Substitutions in a minibinder against a MerR family transcriptional regulator

The target is a MerR family transcriptional regulator from a Gammaproteobacteria bacterium.

Target sequence: MASTPKQTLTGLILDDNCLFTLDEMSKACAVRIEFIIELVDEGIVEPMQRQRKQSQWSFTGRSMLRVRKARRLQQDLGINLAGIALVLDMLEENERLRERLSRLL

Starting binder sequence: EEEEEEEEEEAQELIEENQDEIVDAMREAMKEMENGEPIGSIEIEINGEEATMSMLDKPKQNQLFVSFDFEDSFRDYGILFPKEELDEFLKNQ

In silico complex, binder last:
């Protein structure tokens, strides 16, 4: 057995590997629950069980990131939710294209 | 597939390279939560980039969730840590 090293923290990517309740999303993103519900209504984020009660909704880490980005866009730019949805979709597509390009070069 | 593995490896390296700073921030966040704040939120610097580290309780999973909100980037990583092990972990750092 190797020496007993200092314990390390284990990271994860905030994507589909973790699930959060509506309350956890509100706390982690520093937004009111009503804001998250508005984002769901606009299709900016989607809970895994949209057809169930809000108390039963689960959100992925990817959804958490989108809520944070939406908050920043609203606070910094003052655009409406439809505009936020468009910006977020474009930024994510840009990231996908850049990743594909980096592999070709 | 390879993209996801590479991203996970990069995130793990960042956490390991900055573990002392992250642990210090976790201690401060715990003090905020013990003082009645619903979430611990601490400014931190990771590899020269400023972020807000947030720590919150996930009681059904008996875990603490730590995440990093970078102002200038769309970084996607965090830490899920067993709540029952946290006090001992922090003492051994």
């Amino acid at each position: 057995m190797a020496s007993t090293p200092k314990q390390t923290l284990t990271g994860l990517i905030l994507d589909d590997n973790c699930l959060f309740t509506l309350d956890e999303m509100s706390k982690a993103c520093a937004v009111r629950i009503e804001f998250i519900i508005e984002l769901v209504d606009e299709g900016i984020v989607e809970p895994m069980q949209r057809q169930r009660k809000q108390s039963q909704w689960s959100f992925t880490g990817r959804s958490m990131l989108r809520v944070r980005k939406a908050r920043r866009l609203q606070q910094d730019l003052g655009i409406n939710l439809a505009g936020i949805a468009l910006v977020l979709d474009m930024l994510e597509e840009n990231e996908r294209l850049r990743e594909r390009l980096s592999r070709l070069l | 597939e390879e993209e996801e593995e590479e991203e996970e490896e990069e995130a793990q390296e960042l956490i390991e390279e900055n573990q002392d700073e992250i642990v210090d921030a976790m201690r401060e966040a715990m003090k905020e939560m013990e003082n009645g704040e619903p979430i611990g939120s601490i400014e931190i610097e990771i590899n020269g980039e400023e972020a807000t580290m947030s720590m919150l309780d996930k009681p059904k999973q008996n875990q603490l969730f730590v995440s990093f909100d970078f102002e200038d980037s769309f970084r996607d990583y965090g830490i899920l840590f067993p709540k029952e092990e946290l006090d001992e972990f922090l003492k051994n750092q």

All structures and binding effects described here come from computation, not from measurement.

1. The first candidate combines p.Glu7Lys, p.Gln12Tyr and p.Arg75Tyr. In the binder's first helix, Glu7 lies against target Ile13 near the like-charged Glu99, and Gln12 touches target Thr10 and hydrogen-bonds to the backbone of Leu9 and Gly11. Arg75, in the fourth strand, grazes target Leu65. The result is a predicted loss, so the starting design remains the parent sequence. Lys7 has no steady contact, Tyr12 keeps the Gly11 bond and meets Ile13, and Tyr75 reaches target Glu95. The binder shifts and gives up several contacts with Leu9, which may explain the loss, although no single substitution can be blamed.

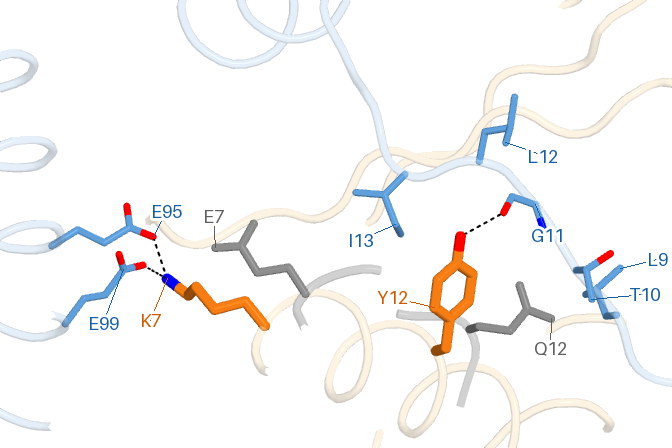
Substitutions p.Gln12Tyr and p.Glu7Lys, with old side chains in gray, new ones in orange, and target residues including Leu9, Gly11, Ile13 and Glu99 in blue. These views use one predicted model apiece and draw its polar contacts as dashes; the text follows the consensus of the predictions, so the two can differ.

2. Substitution p.Asn92Glu puts a charge in the binder's third helix, where Asn92 brushes target Lys6. The candidate is predicted to bind more weakly. Glu92 forms no lasting contact, even with that lysine, and the binder moves, losing the backbone hydrogen bond between its Asp76 and target Leu14. The local contacts do not explain this movement.

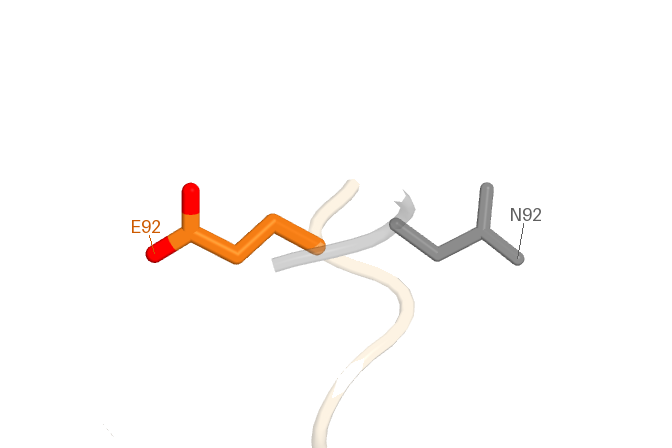
The site of p.Asn92Glu, with no target residue near enough to be drawn.

3. In p.Ile15Asp, an acid replaces a binder loop residue that rests against target Leu9. A large predicted loss follows, and the binder can no longer be placed reliably on the target. A likely reason is that a carboxylate beside a leucine must shed water without gaining a polar partner.

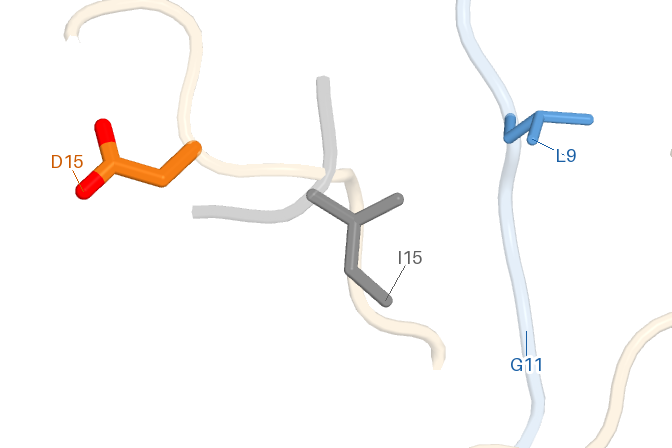
Substitution p.Ile15Asp beside target Leu9 and Gly11.

4. Ile22, in the binder's second helix, also contacts target Leu9, and p.Ile22Met gives it a longer, unbranched side chain. This is predicted to weaken binding. Met22 holds no steady contact, the binder repositions, and its Gln12 loses the hydrogen bond to target Gly11. Both side chains are hydrophobic, so shape or flexibility probably makes the difference.

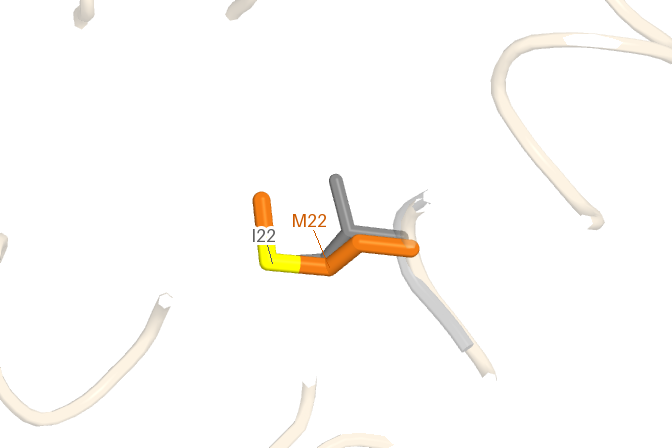
Substitution p.Ile22Met, with the old binder superimposed on the new pose and no target residue close enough to show.

5. Substitution p.Asp69Gln neutralizes a residue in the binder's third strand that forms salt bridges with target Arg71 and Arg72. The outcome is a predicted loss. Gln69 makes only glancing contact with target Arg68 and Arg72. An amide can hydrogen-bond but cannot offset a positive charge, which suggests that this arginine-rich surface is better served by an acid.

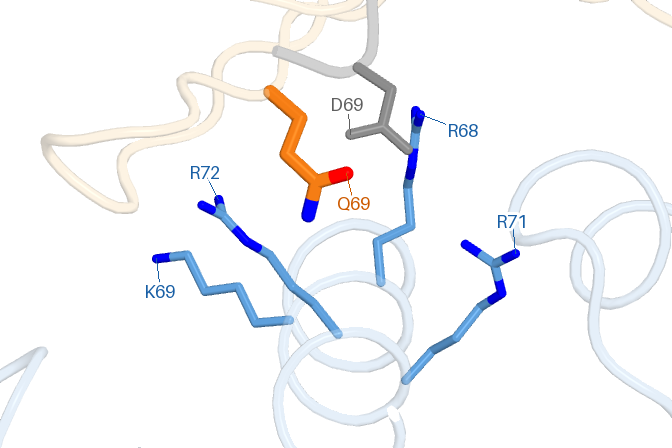
Substitution p.Asp69Gln facing target Arg68, Lys69, Arg71 and Arg72.

6. Near the binder's amino terminus, p.Glu3Arg reverses the charge of a residue that pairs with target Arg103 while lying close to Glu99. Predicted binding is essentially unchanged, and the parent sequence is kept. Arg3 forms a salt bridge with Glu99 but now sits near Arg103. Either charge meets both attraction and repulsion, so the exchange plausibly cancels out.

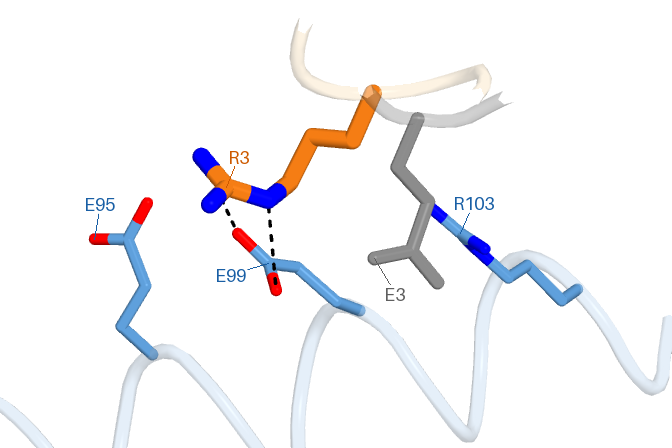
Substitution p.Glu3Arg with target Glu95, Glu99 and Arg103.

7. Substitution p.Ile15Phe places an aromatic ring at the binder loop position where isoleucine touches target Leu9. This candidate is predicted to bind more weakly. Phe15 still reaches Leu9, but the binder settles differently and its Glu3 loses the salt bridge to target Arg103. The larger ring may fit only at the cost of contacts elsewhere.

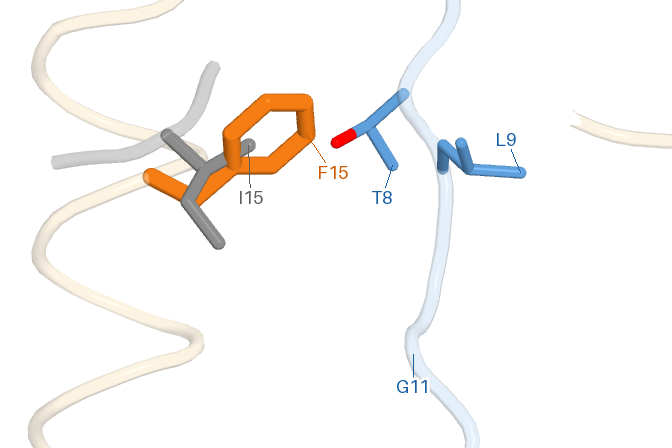
Substitution p.Ile15Phe next to target Thr8, Leu9 and Gly11.

8. In the binder's second strand, p.Leu56Val shortens a side chain that lies against target Ala28. The substitution is predicted to strengthen binding, and the candidate becomes the parent sequence. Val56 contacts both Lys27 and Ala28 on a target helix, and binder Phe65 now reaches Ala28 too. Valine's branched shape suits a β-strand, and its smaller size may let the sheet sit closer to the helix.

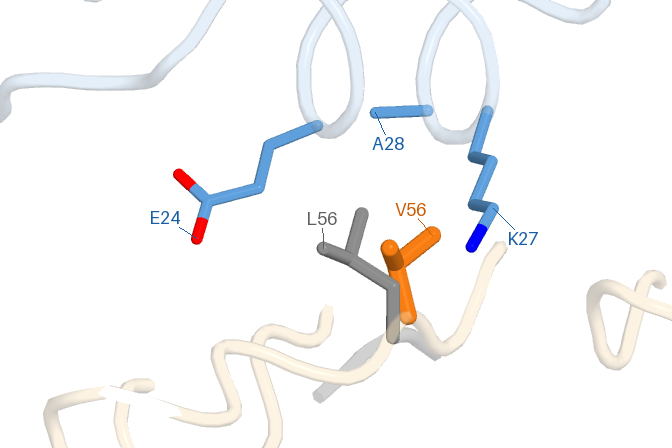
Substitution p.Leu56Val opposite target Glu24, Lys27 and Ala28.

9. Substitution p.Glu85Lys reverses a charge in the binder's third helix, at a position with no persistent target contact. The candidate is predicted to bind much more weakly. Lys85 only skims target Thr10, while the binder shifts, separating its Val56 from target Lys27 and its Ile22 from target Leu9. An altered charge balance within the binder is one possibility, but the contacts at this position do not account for so large an effect.

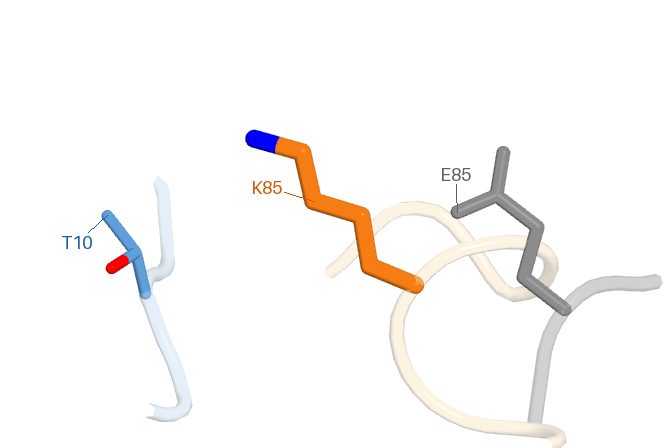
Substitution p.Glu85Lys near target Thr10, with the old binder overlaid on the new pose.

10. This candidate combines p.Ile15Ser, p.Ser67Phe and p.Phe74Tyr. In the parent sequence, Ile15 touches target Leu9, Ser67 in the third strand hydrogen-bonds to target Arg68, and Phe74 in the fourth strand lies against target Lys69 and Leu91. Together they give a predicted gain, and all three are carried forward. Ser15 has no steady contact, whereas Phe67 nestles among target Leu14, Ala28, Met64, Leu65 and Arg68. Tyr74 contacts target Arg72, Leu73 and Leu91, hydrogen-bonds to target Asp76, and bonds through its backbone to Lys69. The binder also shifts: its Gly78 pairs with the backbone of target Leu14 and its own Asp76 forms a salt bridge with target Lys69, while its Gln12 and Gln19 lose hydrogen bonds to the target's amino-terminal loop. Filling a largely hydrophobic pocket and giving the tyrosine hydroxyl a partner are both plausible contributors, but this candidate does not separate the three substitutions.

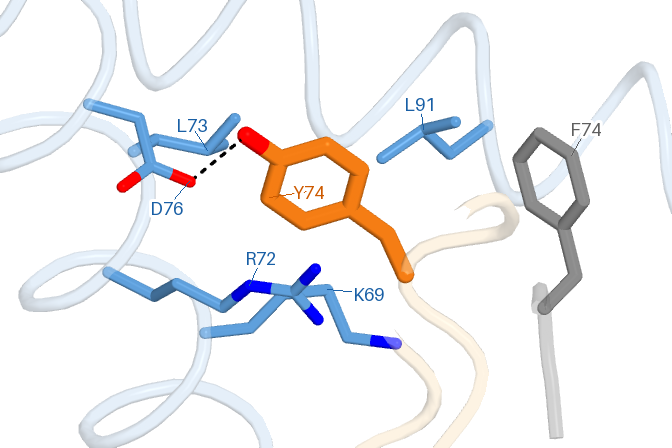
Substitution p.Phe74Tyr among target Lys69, Arg72, Leu73, Asp76 and Leu91, with the old binder overlaid on the new pose.

11. Substitution p.Gln19Arg lengthens and charges a residue in the binder's second helix that now has no stable contact with the target. It is predicted to weaken binding. Arg19 only grazes target Gln7 and Thr8. The added charge finds no acidic partner on the target, though such faint contacts leave the cause uncertain.

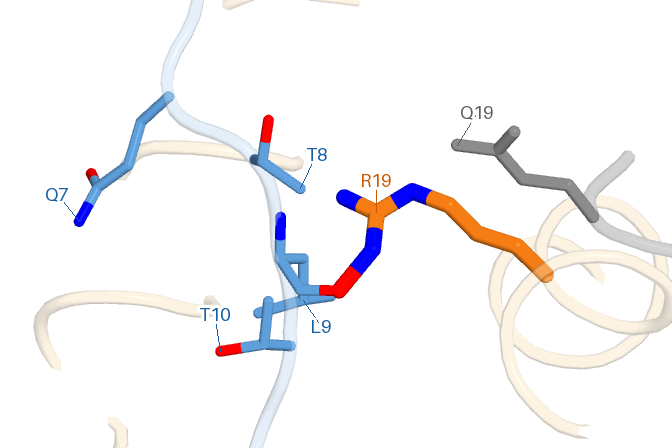
Substitution p.Gln19Arg beside target Gln7, Thr8, Leu9 and Thr10, with the old binder superimposed on the new pose.

12. Here p.Phe67Trp, p.Tyr74Ser and p.Glu85Asp are made together. Binder Phe67 occupies the pocket around target Leu14 and Met64, Tyr74 engages target Lys69, Arg72, Leu73, Asp76 and Leu91, and Glu85 lightly touches target Leu9 and Thr10. The predicted loss is large, and no dependable arrangement of the complex emerges. Tryptophan may be too bulky for the pocket, and serine is probably too short to replace the tyrosine ring, but neither effect is isolated.

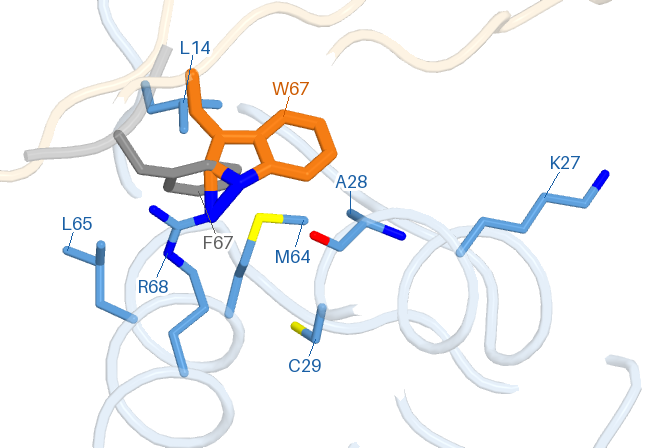
Substitution p.Phe67Trp with target residues including Leu14, Ala28, Met64, Leu65 and Arg68.

13. In the binder's fourth strand, p.Phe81Tyr adds a hydroxyl to a ring lying along target Leu9, Thr10 and Gly11. The candidate is predicted to bind more tightly and becomes the parent sequence. Tyr81 touches the same residues and shows no new hydrogen bond to the target, so the contacts do not explain the gain. A ring with a polar tip may simply suit this partly polar loop.

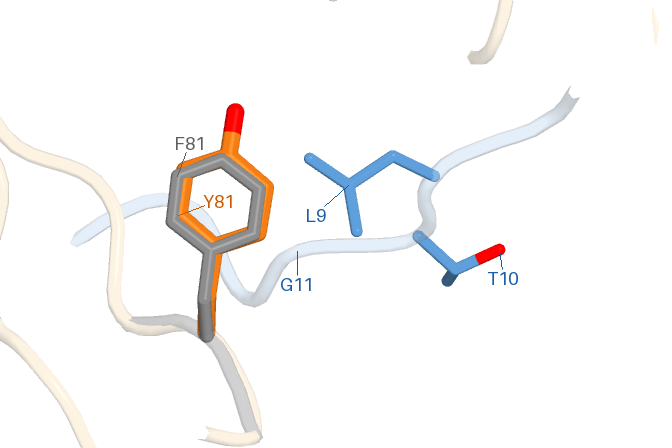
Substitution p.Phe81Tyr along target Leu9, Thr10 and Gly11.

14. Substitution p.Phe67Leu puts a smaller hydrophobic side chain where the binder's ring contacts target Leu14, Ala28, Met64, Leu65 and Arg68. Binding is predicted to weaken sharply. Leu67 retains only Arg68, and binder Leu80 loses contact with target Phe20. Because this substitution is made alone, it shows that the modelled interface depends on Phe67, probably because leucine cannot reach across the pocket.

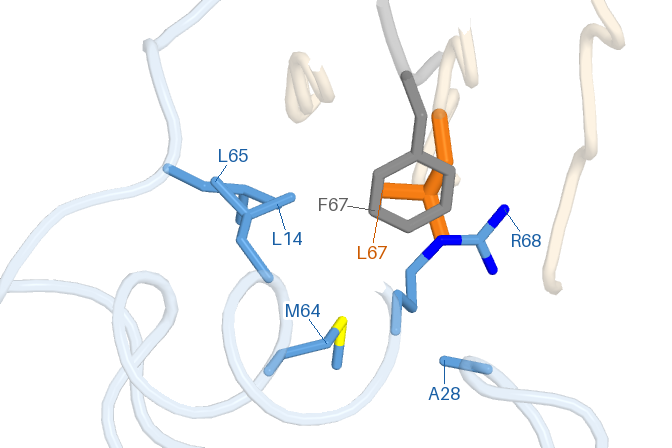
Substitution p.Phe67Leu with target Leu14, Ala28, Met64, Leu65 and Arg68.

15. This candidate carries p.Gln12Glu, p.Tyr74Phe and p.Asn92Ser. Binder Gln12 rests on target Ile13, Asn92 brushes target Gln7, and Tyr74 hydrogen-bonds to target Lys69 and Asp76 while contacting Arg72, Leu73 and Leu91. The combination brings a predicted loss. Glu12 has no lasting contact, and Ser92 lies against Gln7. Phe74 keeps Lys69 and Leu91 but loses its other target partners. This fits a role for the tyrosine hydroxyl, although the other two substitutions may contribute.

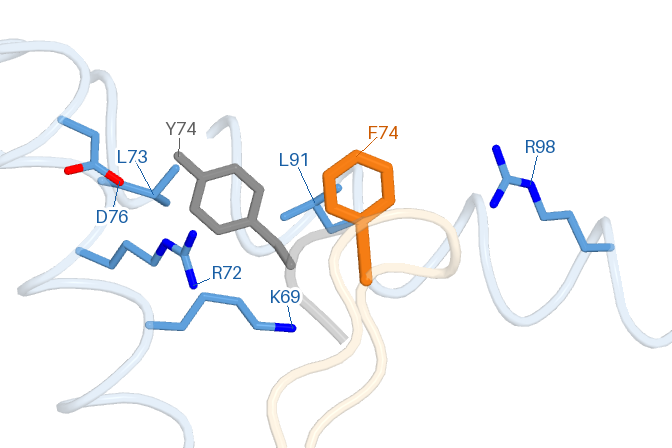
Substitution p.Tyr74Phe with target Lys69, Arg72, Leu73, Asp76, Leu91 and Arg98.

16. In the binder's second strand, p.Lys58His replaces a residue that lies against target Phe20 and forms a salt bridge with Glu24. Predicted binding stays about the same, and the substitution is not retained. His58 touches Glu24 without the salt bridge and no longer contacts Phe20. The ion pair therefore seems to add little, as is common when water competes for both charges.

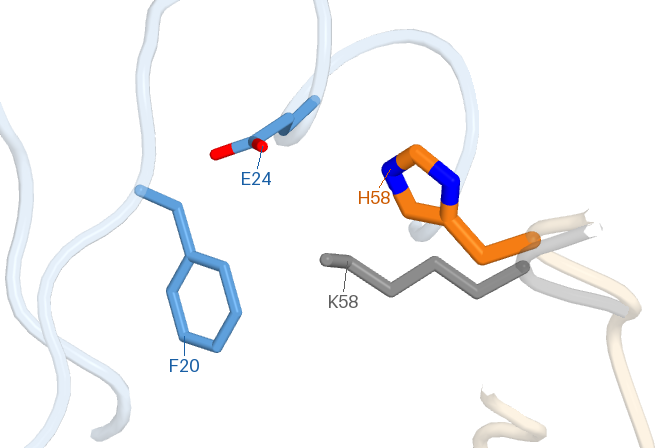
Substitution p.Lys58His beside target Phe20 and Glu24.

The best design overall is candidate 13, which carries p.Ile15Ser, p.Leu56Val, p.Ser67Phe, p.Phe74Tyr and p.Phe81Tyr. It is predicted to bind far more tightly than the starting design, and its interface is modelled with confidence.

Final binder sequence: EEEEEEEEEEAQELSEENQDEIVDAMREAMKEMENGEPIGSIEIEINGEEATMSMVDKPKQNQLFVFFDFEDSYRDYGILYPKEELDEFLKNQ

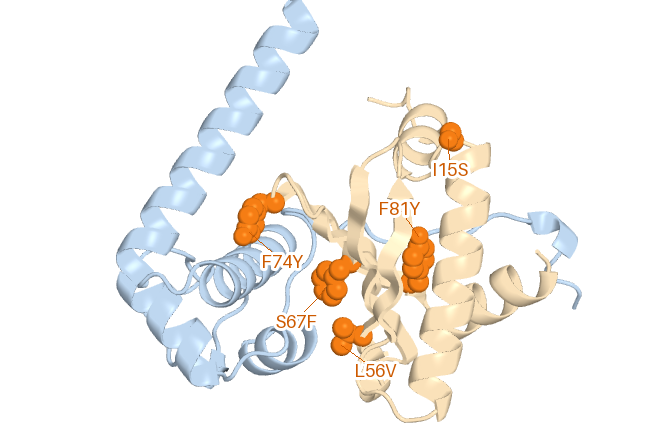
The whole final complex, with the target in pale blue, the binder in pale orange, and side chains that differ from the start as orange spheres.

Against this target, the predictions favor a binder whose third and fourth strands present aromatic side chains. The clearest preference is for phenylalanine at binder position 67, which joins Phe65 in covering target Leu14, Ala28 and Met64. Tyrosine is favored at position 81, along target Leu9 to Gly11. It also appears to suit position 74, where it reaches target Asp76, though that evidence comes only from combined substitutions. Between these tyrosines, binder Gly78 and Leu80 pair with the backbone of target Leu14 and Leu12, and in the third helix Leu86 and Phe89 help cover target Leu9; these four positions are untested.

Around this core, the predictions favor valine over leucine at binder position 56 and an acid at position 69, facing the target's arginines. Both preferences come from the earlier pose, and Val56 is not among the final contacts. Positions 3 and 58 tolerate the alternatives tried. The predictions disfavor leucine at position 67, aspartate or phenylalanine at 15, methionine at 22, and pairing tryptophan at 67 with serine at 74 and aspartate at 85. They also disfavor arginine at 19, lysine at 85 and glutamate at 92, so a position with little target contact is not necessarily free to change its charge.